# Mutating a nanobody against an ArsR family regulator

The target is a DNA-binding transcriptional regulator of the ArsR family, from Actinomadura.

Target sequence: MGEPVTSQPMPAEGPVGGAATTPAGEGCEGTPAASLGAGAHEFLKALASEQRQQMLELFAGGMELSVGAVAERLGVGQSNASQQLALLRRGGLLTSRRDGKQVLYRIDSAAIDRSLTELREYLRTCCPPAD

Starting nanobody, numbered sequentially along the chain: EVKLVESGGGLVQPGGSLRLSCAASGSISIIILMGWYRQTPGKQRDLVADIVRSKLPYYGDSVKGRFTISRDNTKNTVYLQMNSLKPEDTAVYYCYGIDSRSGEYWGQGTQVTVSS

Co-folded model of the target and the binder:
């Protein structure tokens, strides 16, 4: 079981982009076959690592952590922690803010919600199964 | 709502051992992080140890090498094995948890006293 989704409500998202074909579906008229946007693609790449999933658990409860704190908790070097945190930020799972001379990371709930919405729409594009 | 129920505190001599347990009940959410803080009178609670659901532990500097935290995810229970106890380990130990909905939960505390 993966990490739970953020507590923020799922925002409504616009239609996703489509693949380059012209087969018209009656139940999906005007909706192009979706392709993953760059944001959702980066989200999946960032999440597809056991180490990064474990790293995300450290931010439970909205905790803010510096690169050094993450490195210490994971038992890895600061360079490795910094690289992994950058991947999570690029994927929209974390955001950061400057606090004096250090950078603090935290869960980016809004970006996560947007990515999950985009993925949901991608997976439900054009003629979803009848309920 | 989650309730944390602690057990295992008590009085021991220096160099002795104790094992604390904390079971989470009433959970309809996944408990992401569980752990222990301790407090002496007049001071803030200090992190002793915590452990995330994937079982990655973390220890405060004063207890590294002497304490071991573990968890049983099927029982929603966290354990703290305290070895080589010192008088400065005397404190009220509080179980702490964060669930998947960002709820924070604290136990009522259990006294650990290390004295000759």
């Amino acid at each position: 079981m993966g990490e739970p989704v953020t507590s923020q409500p799922m925002p409504a998202e616009g239609p996703v982009g489509g693949a380059a074909t012209t087969p018209a579906g009656e139940g999906c008229e005007g909706t192009p076959a979706a392709s993953l946007g760059a944001g959702a693609h980066e989200f999946l790449k960032a999440l597809a690592s056991e180490q990064r999933q474990q790293m995300l658990e450290l931010f439970a409860g909205g905790m803010e952590l510096s690169v050094g704190a993450v490195a210490e908790r994971l038992g890895v070097g600061q360079s490795n922690a910094s690289q992994q945190l950058a991947l999570l930020r690029r994927g929209g799972l974390l955001t950061s803010r400057r606090d004096g001379k250090q950078v603090l990371y935290r869960i980016d709930s809004a970006a996560i919600d947007r990515s999950l919405t985009e993925l949901r729409e991608y997976l439900r594009t054009c003629c979803p199964p009848a309920d | 709502e989650v309730k944390l129920v602690e057990s295992g505190g008590g009085l021991v001599q220096p160099g002795g051992s104790l094992r604390l347990s904390c079971a989470a009940s009433g959970s309809i959410s996944i408990i992401i992080l569980m752990g222990w803080y301790r407090q002496t009178p007049g001071k803030q609670r200090d992190l002793v140890a915590d452990i995330v659901r994937s079982k990655l532990p973390y220890y405060g500097d004063s207890v590294k090498g002497r304490f071991t935290i573990s968890r049983d995810n099927t029982k929603n229970t966290v354990y703290l094995q305290m070895n080589s106890l010192k008088p400065e380990d005397t404190a009220v130990y509080y179980c702490y948890g964060i669930d998947s909905r960002s709820g924070e939960y604290w136990g009522q505390g259990t006294q650990v006293t290390v004295s000759s």

All structures and outcomes here come from computational predictions of the interface, not from measurements.

## Isoleucine in place of Leu33, histidine in place of Glu104

The starting nanobody is our first reference. Neither its Leu33, in CDR1, nor its Glu104, in CDR3, holds a steady contact with the target. Does predicted binding get worse or better with this mutant?

Prediction: Better, most likely. The mutant becomes the reference.

Ile33 packs against the target's Ala60, while His104 rests on the target's Gly61 and hydrogen bonds to its backbone. Glycine leaves the backbone accessible, which may suit a flat, polar ring. Either mutation could account for the gain.

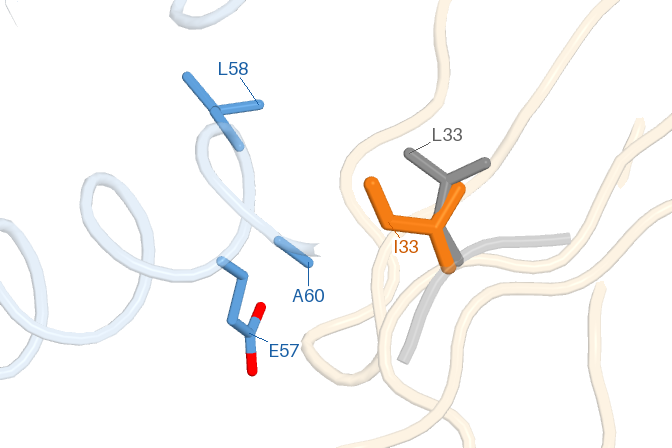
Isoleucine in place of Leu33 near target Glu57, Leu58 and Ala60, with the old side chain gray, the new one orange and target residues blue. Throughout, dashed lines are the polar contacts of just the one model drawn; only those that persist from model to model count as bonds in the text.

## Histidine in place of Tyr58, glutamine in place of His104

The nanobody's Tyr58, in CDR2, lies against the target's Glu72 and Arg73, and His104 holds target Gly61. In what direction, if any, would these mutations move binding?

Prediction: Downward. The reference stands.

His58 keeps both of tyrosine's partners, but Gln104 has no lasting contact. Losing the hold on Gly61 is a plausible cause, though the change at 58 may contribute.

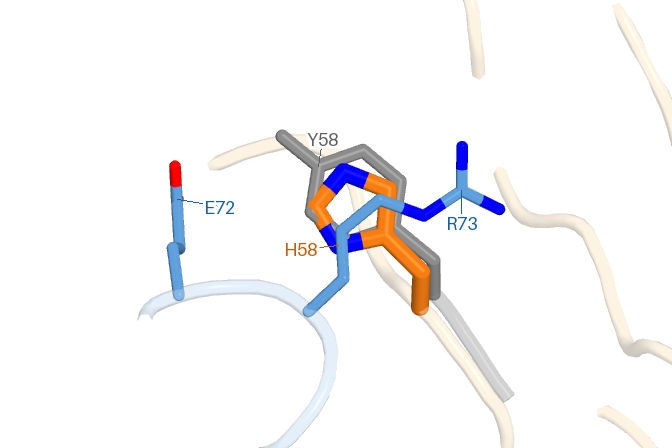
Histidine in place of Tyr58, beside target Glu72 and Arg73.

## Arginine in place of Ser54, alanine in place of Tyr58

The nanobody's Ser54, in CDR2, hydrogen bonds to target Gln54 and Glu57, and its backbone also bonds to Glu57. Tyr58 covers target Glu72 and Arg73. Is this mutant expected to be affinity-enhancing, affinity-reducing or neutral?

Prediction: Strongly affinity-reducing. Neither mutation is kept.

No reliable bound arrangement emerges. Arginine complements glutamate in charge, but may be unable to reproduce serine's short-range hydrogen bonds.

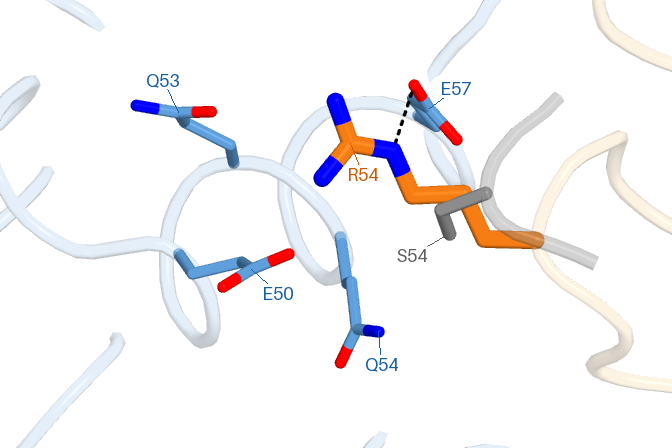
Arginine in place of Ser54, with target Glu50, Gln53, Gln54 and Glu57.

## Asparagine in place of Pro57, glycine in place of Tyr58

In CDR2, Pro57 only grazes the target's Arg73, while Tyr58 packs against Glu72 and Arg73. Does the modelled binding get worse or better?

Prediction: Better, most likely. Both mutations enter the reference.

Asn57 and Gly58 make only faint contact, and the gains appear elsewhere. The nanobody's Val52 and Leu56 now reach target Leu58, and framework Lys64 regains a salt bridge to target Glu72 that the starting design had. Ser54 loses its hydrogen bond to target Gln54. Exchanging a rigid proline and a bulky ring for more flexible residues may let CDR2 settle differently.

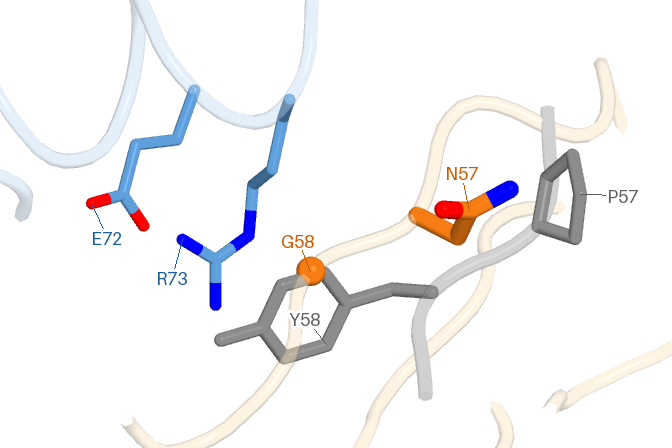
Asparagine in place of Pro57 and glycine in place of Tyr58, near target Glu72 and Arg73.

## Leucine in place of Ile32, asparagine in place of Ser54

Ile32, in CDR1, sits against the target's Glu57 and Ala60. Ser54 now packs on target Gln54 and still bonds to Glu57 through side chain and backbone. Which way, if any, would binding move?

Prediction: Sharply downward. The reference is unchanged.

The mutant cannot be placed on the target with confidence. Leucine branches farther from the backbone than isoleucine, and asparagine is longer than serine, so either might spoil the fit around Glu57.

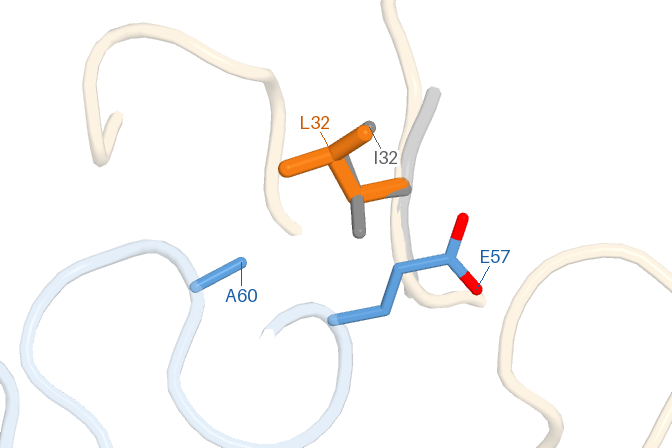
Leucine in place of Ile32, overlaid on the reference pose by target Glu57 and Ala60.

## Glutamine in place of Asp50, tyrosine in place of Ser54

Asp50, in CDR2, forms a salt bridge with the target's Arg73, and Ser54 bonds to target Glu57. Should we expect enhanced, reduced or unchanged affinity?

Prediction: Greatly reduced. Both mutations are dropped.

The predicted complex is too uncertain to read. Neutral glutamine cannot form a salt bridge, and tyrosine would hold its hydroxyl far from where serine's sits. Both are possible causes.

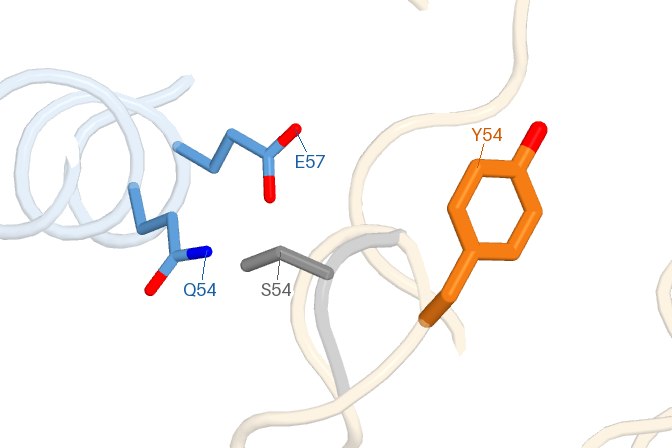
Tyrosine in place of Ser54, overlaid on the reference pose by target Gln54 and Glu57.

## Arginine in place of Val52, glutamine in place of Leu56, histidine in place of Asn57

Within CDR2, Val52 touches target Glu57 and Leu58, Leu56 nestles against target Gln54, Leu58 and Leu74, and Asn57 brushes target Glu72 and Arg73. Is binding predicted to get worse or better?

Prediction: Much worse, most likely. The reference stays.

No convincing pose is found. A long charged side chain and a polar amide probably make poor partners for the target's leucines, although the histidine cannot be ruled out.

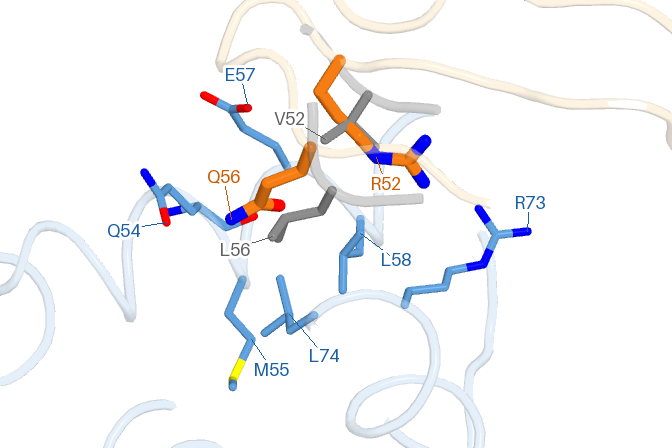
Arginine in place of Val52 and glutamine in place of Leu56, near target Glu57, Leu58 and Leu74.

## Threonine in place of Ser54, serine in place of Gly58

Ser54 bonds to the target's Glu57, while Gly58 makes only glancing contact with target Arg73. In what direction would these mutations shift binding, if at all?

Prediction: Steeply downward. Neither is carried forward.

These small changes leave no dependable pose. Threonine keeps the hydroxyl, but its extra methyl may crowd the site. Alternatively, position 58 may now rely on a backbone shape that favors glycine.

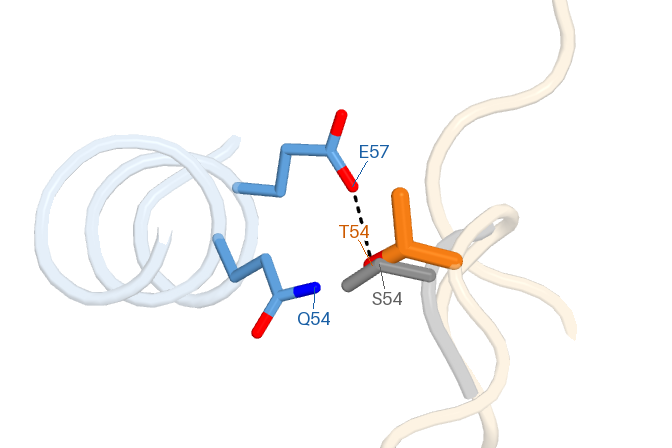
Threonine in place of Ser54, beside target Gln54 and Glu57.

## Arginine in place of Ser54, proline in place of Leu56, phenylalanine in place of Ile98

Ser54 holds target Glu57, and Leu56 meets target Gln54, Leu58 and Leu74. Ile98, in CDR3, lies on the target's loop residues Ala60, Gly61 and Met63. Is the mutant modelled as affinity-enhancing, affinity-reducing or neutral?

Prediction: Heavily affinity-reducing. It is set aside.

Its position on the target is unresolved. Arginine removes serine's hydroxyl, proline constrains the backbone and phenylalanine adds bulk, so there are three plausible culprits.

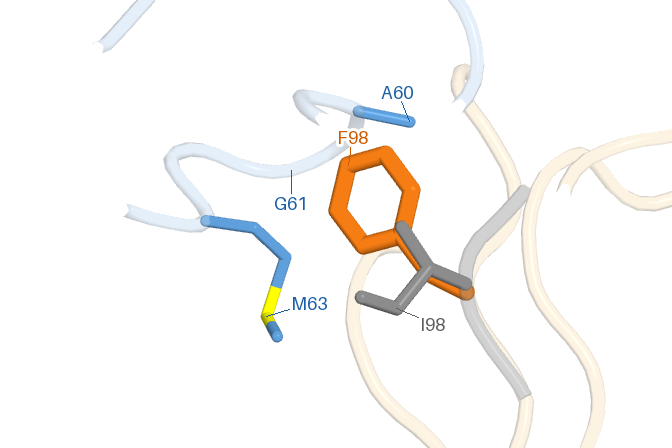
Phenylalanine in place of Ile98, overlaid on the reference pose by target Ala60, Gly61 and Met63.

## Leucine in place of Ile32, lysine in place of Ile33, asparagine in place of Ser102

Both isoleucines touch the target's Ala60, and Ile32 also meets its Glu57. Ser102, in CDR3, just reaches target Gly61. Does predicted binding weaken or strengthen?

Prediction: It most likely weakens a great deal. The reference holds.

There is no trustworthy complex to inspect. Lysine brings a charge to a nonpolar contact, and leucine reshapes the neighboring one, so CDR1 may lose its seat on Ala60.

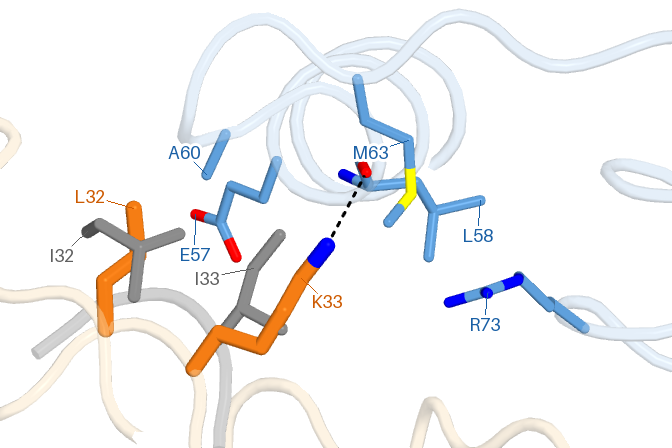
Leucine in place of Ile32 and lysine in place of Ile33, near target Glu57, Ala60 and Arg73.

## Leucine in place of Ile28, arginine in place of Ile33, proline in place of Asn57

Ile28, in CDR1, has no steady target contact. Ile33 rests on target Ala60, and Asn57 skims target Glu72 and Arg73. Which way would binding go, if it moves?

Prediction: Far downward. All three mutations are discarded.

Arg33 hydrogen bonds to the backbone of target Leu58 and Ala60 and packs on Met63, but comes close to the like-charged Arg73. Leu28 makes no steady contact, and Pro57 hardly touches Arg73.

The pose shifts: the nanobody's Arg53 meets target Glu57, while Ile32 loses both partners and Ser54 stops packing on target Gln54. Charge repulsion and lost packing probably outweigh the new bonds, and proline may also stiffen CDR2.

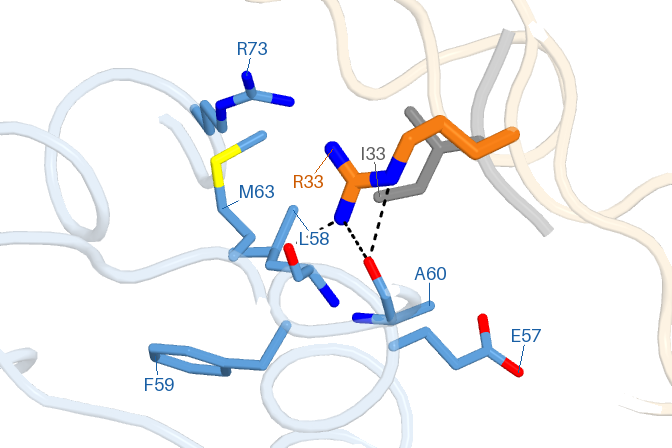
Arginine in place of Ile33, with target Leu58, Ala60, Met63 and Arg73.

## Alanine in place of Ser54, valine in place of Leu56

Ser54 offers its hydroxyl to target Glu57, and Leu56 spans target Gln54, Leu58 and Leu74. Would these mutations enhance, reduce or preserve computed affinity?

Prediction: They reduce it severely. The reference remains.

No clear binding mode appears. Alanine lacks the hydroxyl, and valine, though hydrophobic, may be too short to reach all of leucine's partners.

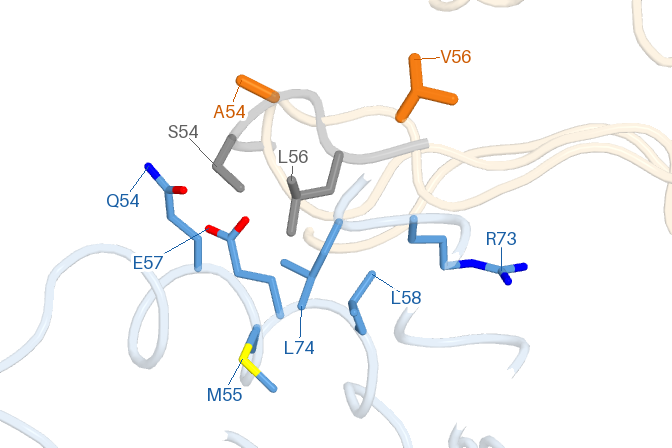
Alanine in place of Ser54 and valine in place of Leu56, overlaid on the reference pose near target Gln54, Glu57, Leu58 and Leu74.

## Leucine in place of Ile32, serine in place of Leu56

Ile32 packs against target Glu57 and Ala60, and Leu56 against target Gln54, Leu58 and Leu74. Is binding expected to get worse or better?

Prediction: Much worse, most likely. Neither mutation stays.

The bound pose is uncertain. Small, polar serine probably leaves the target's leucines uncovered. However, Leu32 also appears in earlier mutants that lose their pose, so it may share responsibility.

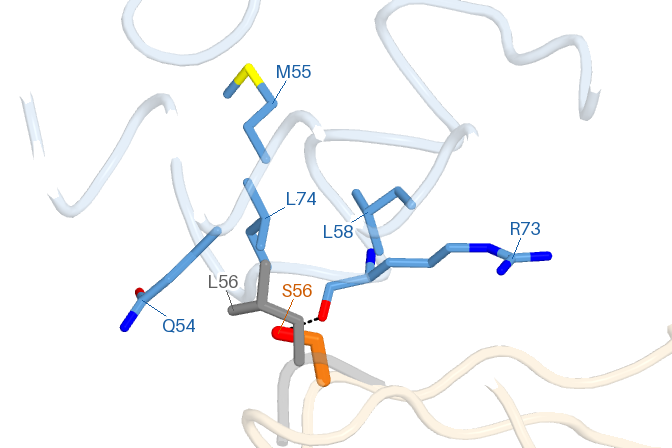
Serine in place of Leu56, near target Gln54, Leu58 and Leu74.

## Tyrosine in place of Ile33, tyrosine in place of Asn57

Ile33 contacts the target's Ala60, while Asn57 lightly touches its Glu72 and Arg73. In what direction, if any, would two tyrosines move binding?

Prediction: Sharply downward. The reference is kept.

No pose can be assigned reliably. The space beside Ala60 may suit a compact aliphatic side chain better than a ring, or Tyr57 may disturb CDR2.

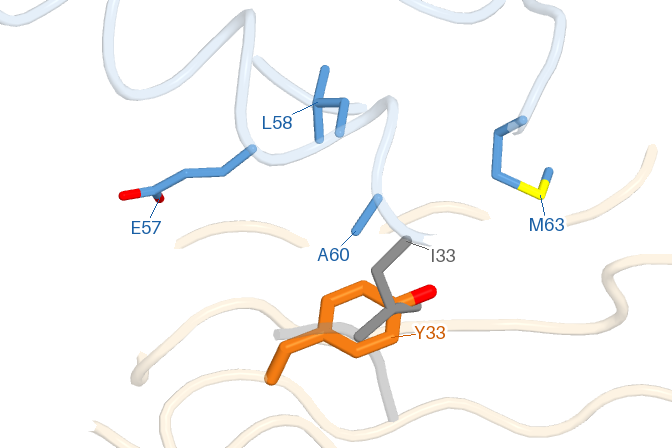
Tyrosine in place of Ile33, with target Glu57, Leu58, Ala60 and Met63.

## Glycine in place of Ser54, alanine in place of Ser102

Ser54 touches target Gln54 and bonds to Glu57, whereas Ser102 scarcely meets target Gly61. Is the expected effect affinity-enhancing, affinity-reducing or neutral?

Prediction: Strongly affinity-reducing. The mutant is not adopted.

The modelling settles on no credible complex. Since Ser102 makes so little contact, the likelier cause is glycine, which removes a hydrogen-bonding side chain and loosens the backbone.

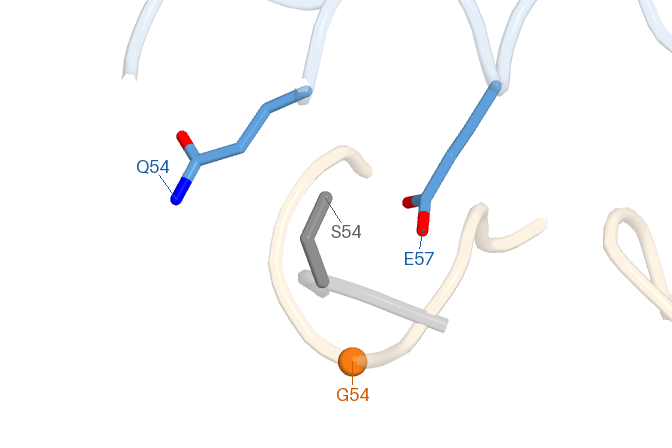
Glycine in place of Ser54, overlaid on the reference pose by target Gln54 and Glu57.

## Leucine in place of Ile28, tyrosine in place of Ser29, threonine in place of Val52

Ile28 and Ser29, in CDR1, have no steady contact with the target. Val52 packs against target Glu57 and Leu58. Does predicted binding get worse or better?

Prediction: Better, most likely. All three mutations join the reference.

Thr52 keeps valine's packing and adds a hydrogen bond to Glu57, as suits a side chain of similar shape bearing a hydroxyl. Leu28 and Tyr29 form no steady contacts, so threonine is the likeliest source of the gain, though it is not tested alone.

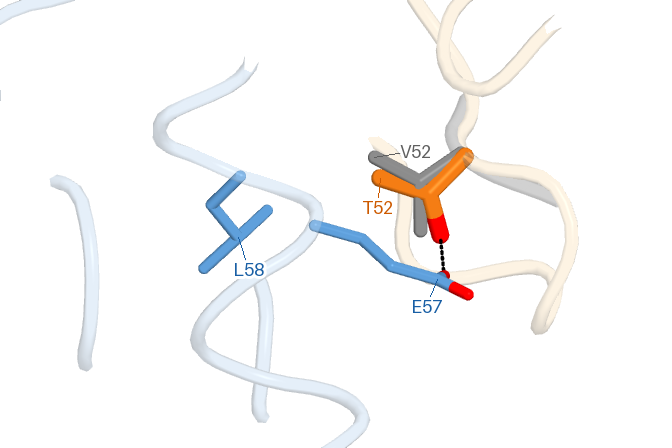
Threonine in place of Val52, beside target Glu57 and Leu58.

## What the target wants from a binder

That last mutant is the best design overall, carrying Leu28, Tyr29, Ile33, Thr52, Asn57, Gly58 and His104. Its predicted binding is far better than the starting nanobody's, and its modelled interface is moderately confident.

Final sequence: EVKLVESGGGLVQPGGSLRLSCAASGSLYIIIIMGWYRQTPGKQRDLVADITRSKLNGYGDSVKGRFTISRDNTKNTVYLQMNSLKPEDTAVYYCYGIDSRSGHYWGQGTQVTVSS

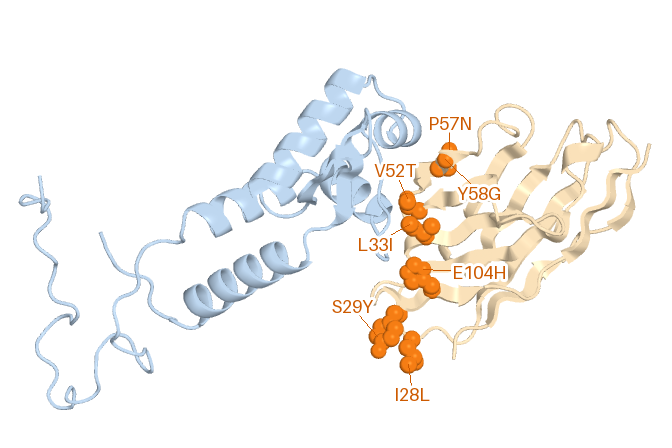
The final complex, with the target pale blue, the nanobody pale orange and side chains that differ from the start as orange spheres.

The predictions favor close polar partners for the target's Glu57: hydrogen bonds from the nanobody's Thr52 and Ser54, and a salt bridge from its Arg53. They also retain opposite charges across the interface, with Asp50 facing target Arg73 and Lys64 facing target Glu72.

For packing, they favor aliphatic side chains of particular shapes: Leu56 against target Leu58 and Leu74, Ile32 and Ile33 on target Ala60, and Ile98 along target Ala60, Gly61 and Met63. His104 adds a bond to the backbone of target Gly61, while Asn57 and Gly58 may help indirectly, through the shape of CDR2.

The predictions argue against replacing the nanobody's Ser54, Leu56 or Ile32, even conservatively, and against positive charge or a large ring at its position 33. Every such mutant fares far worse, though each carries other mutations too, so these warnings rest on recurring patterns rather than isolated effects.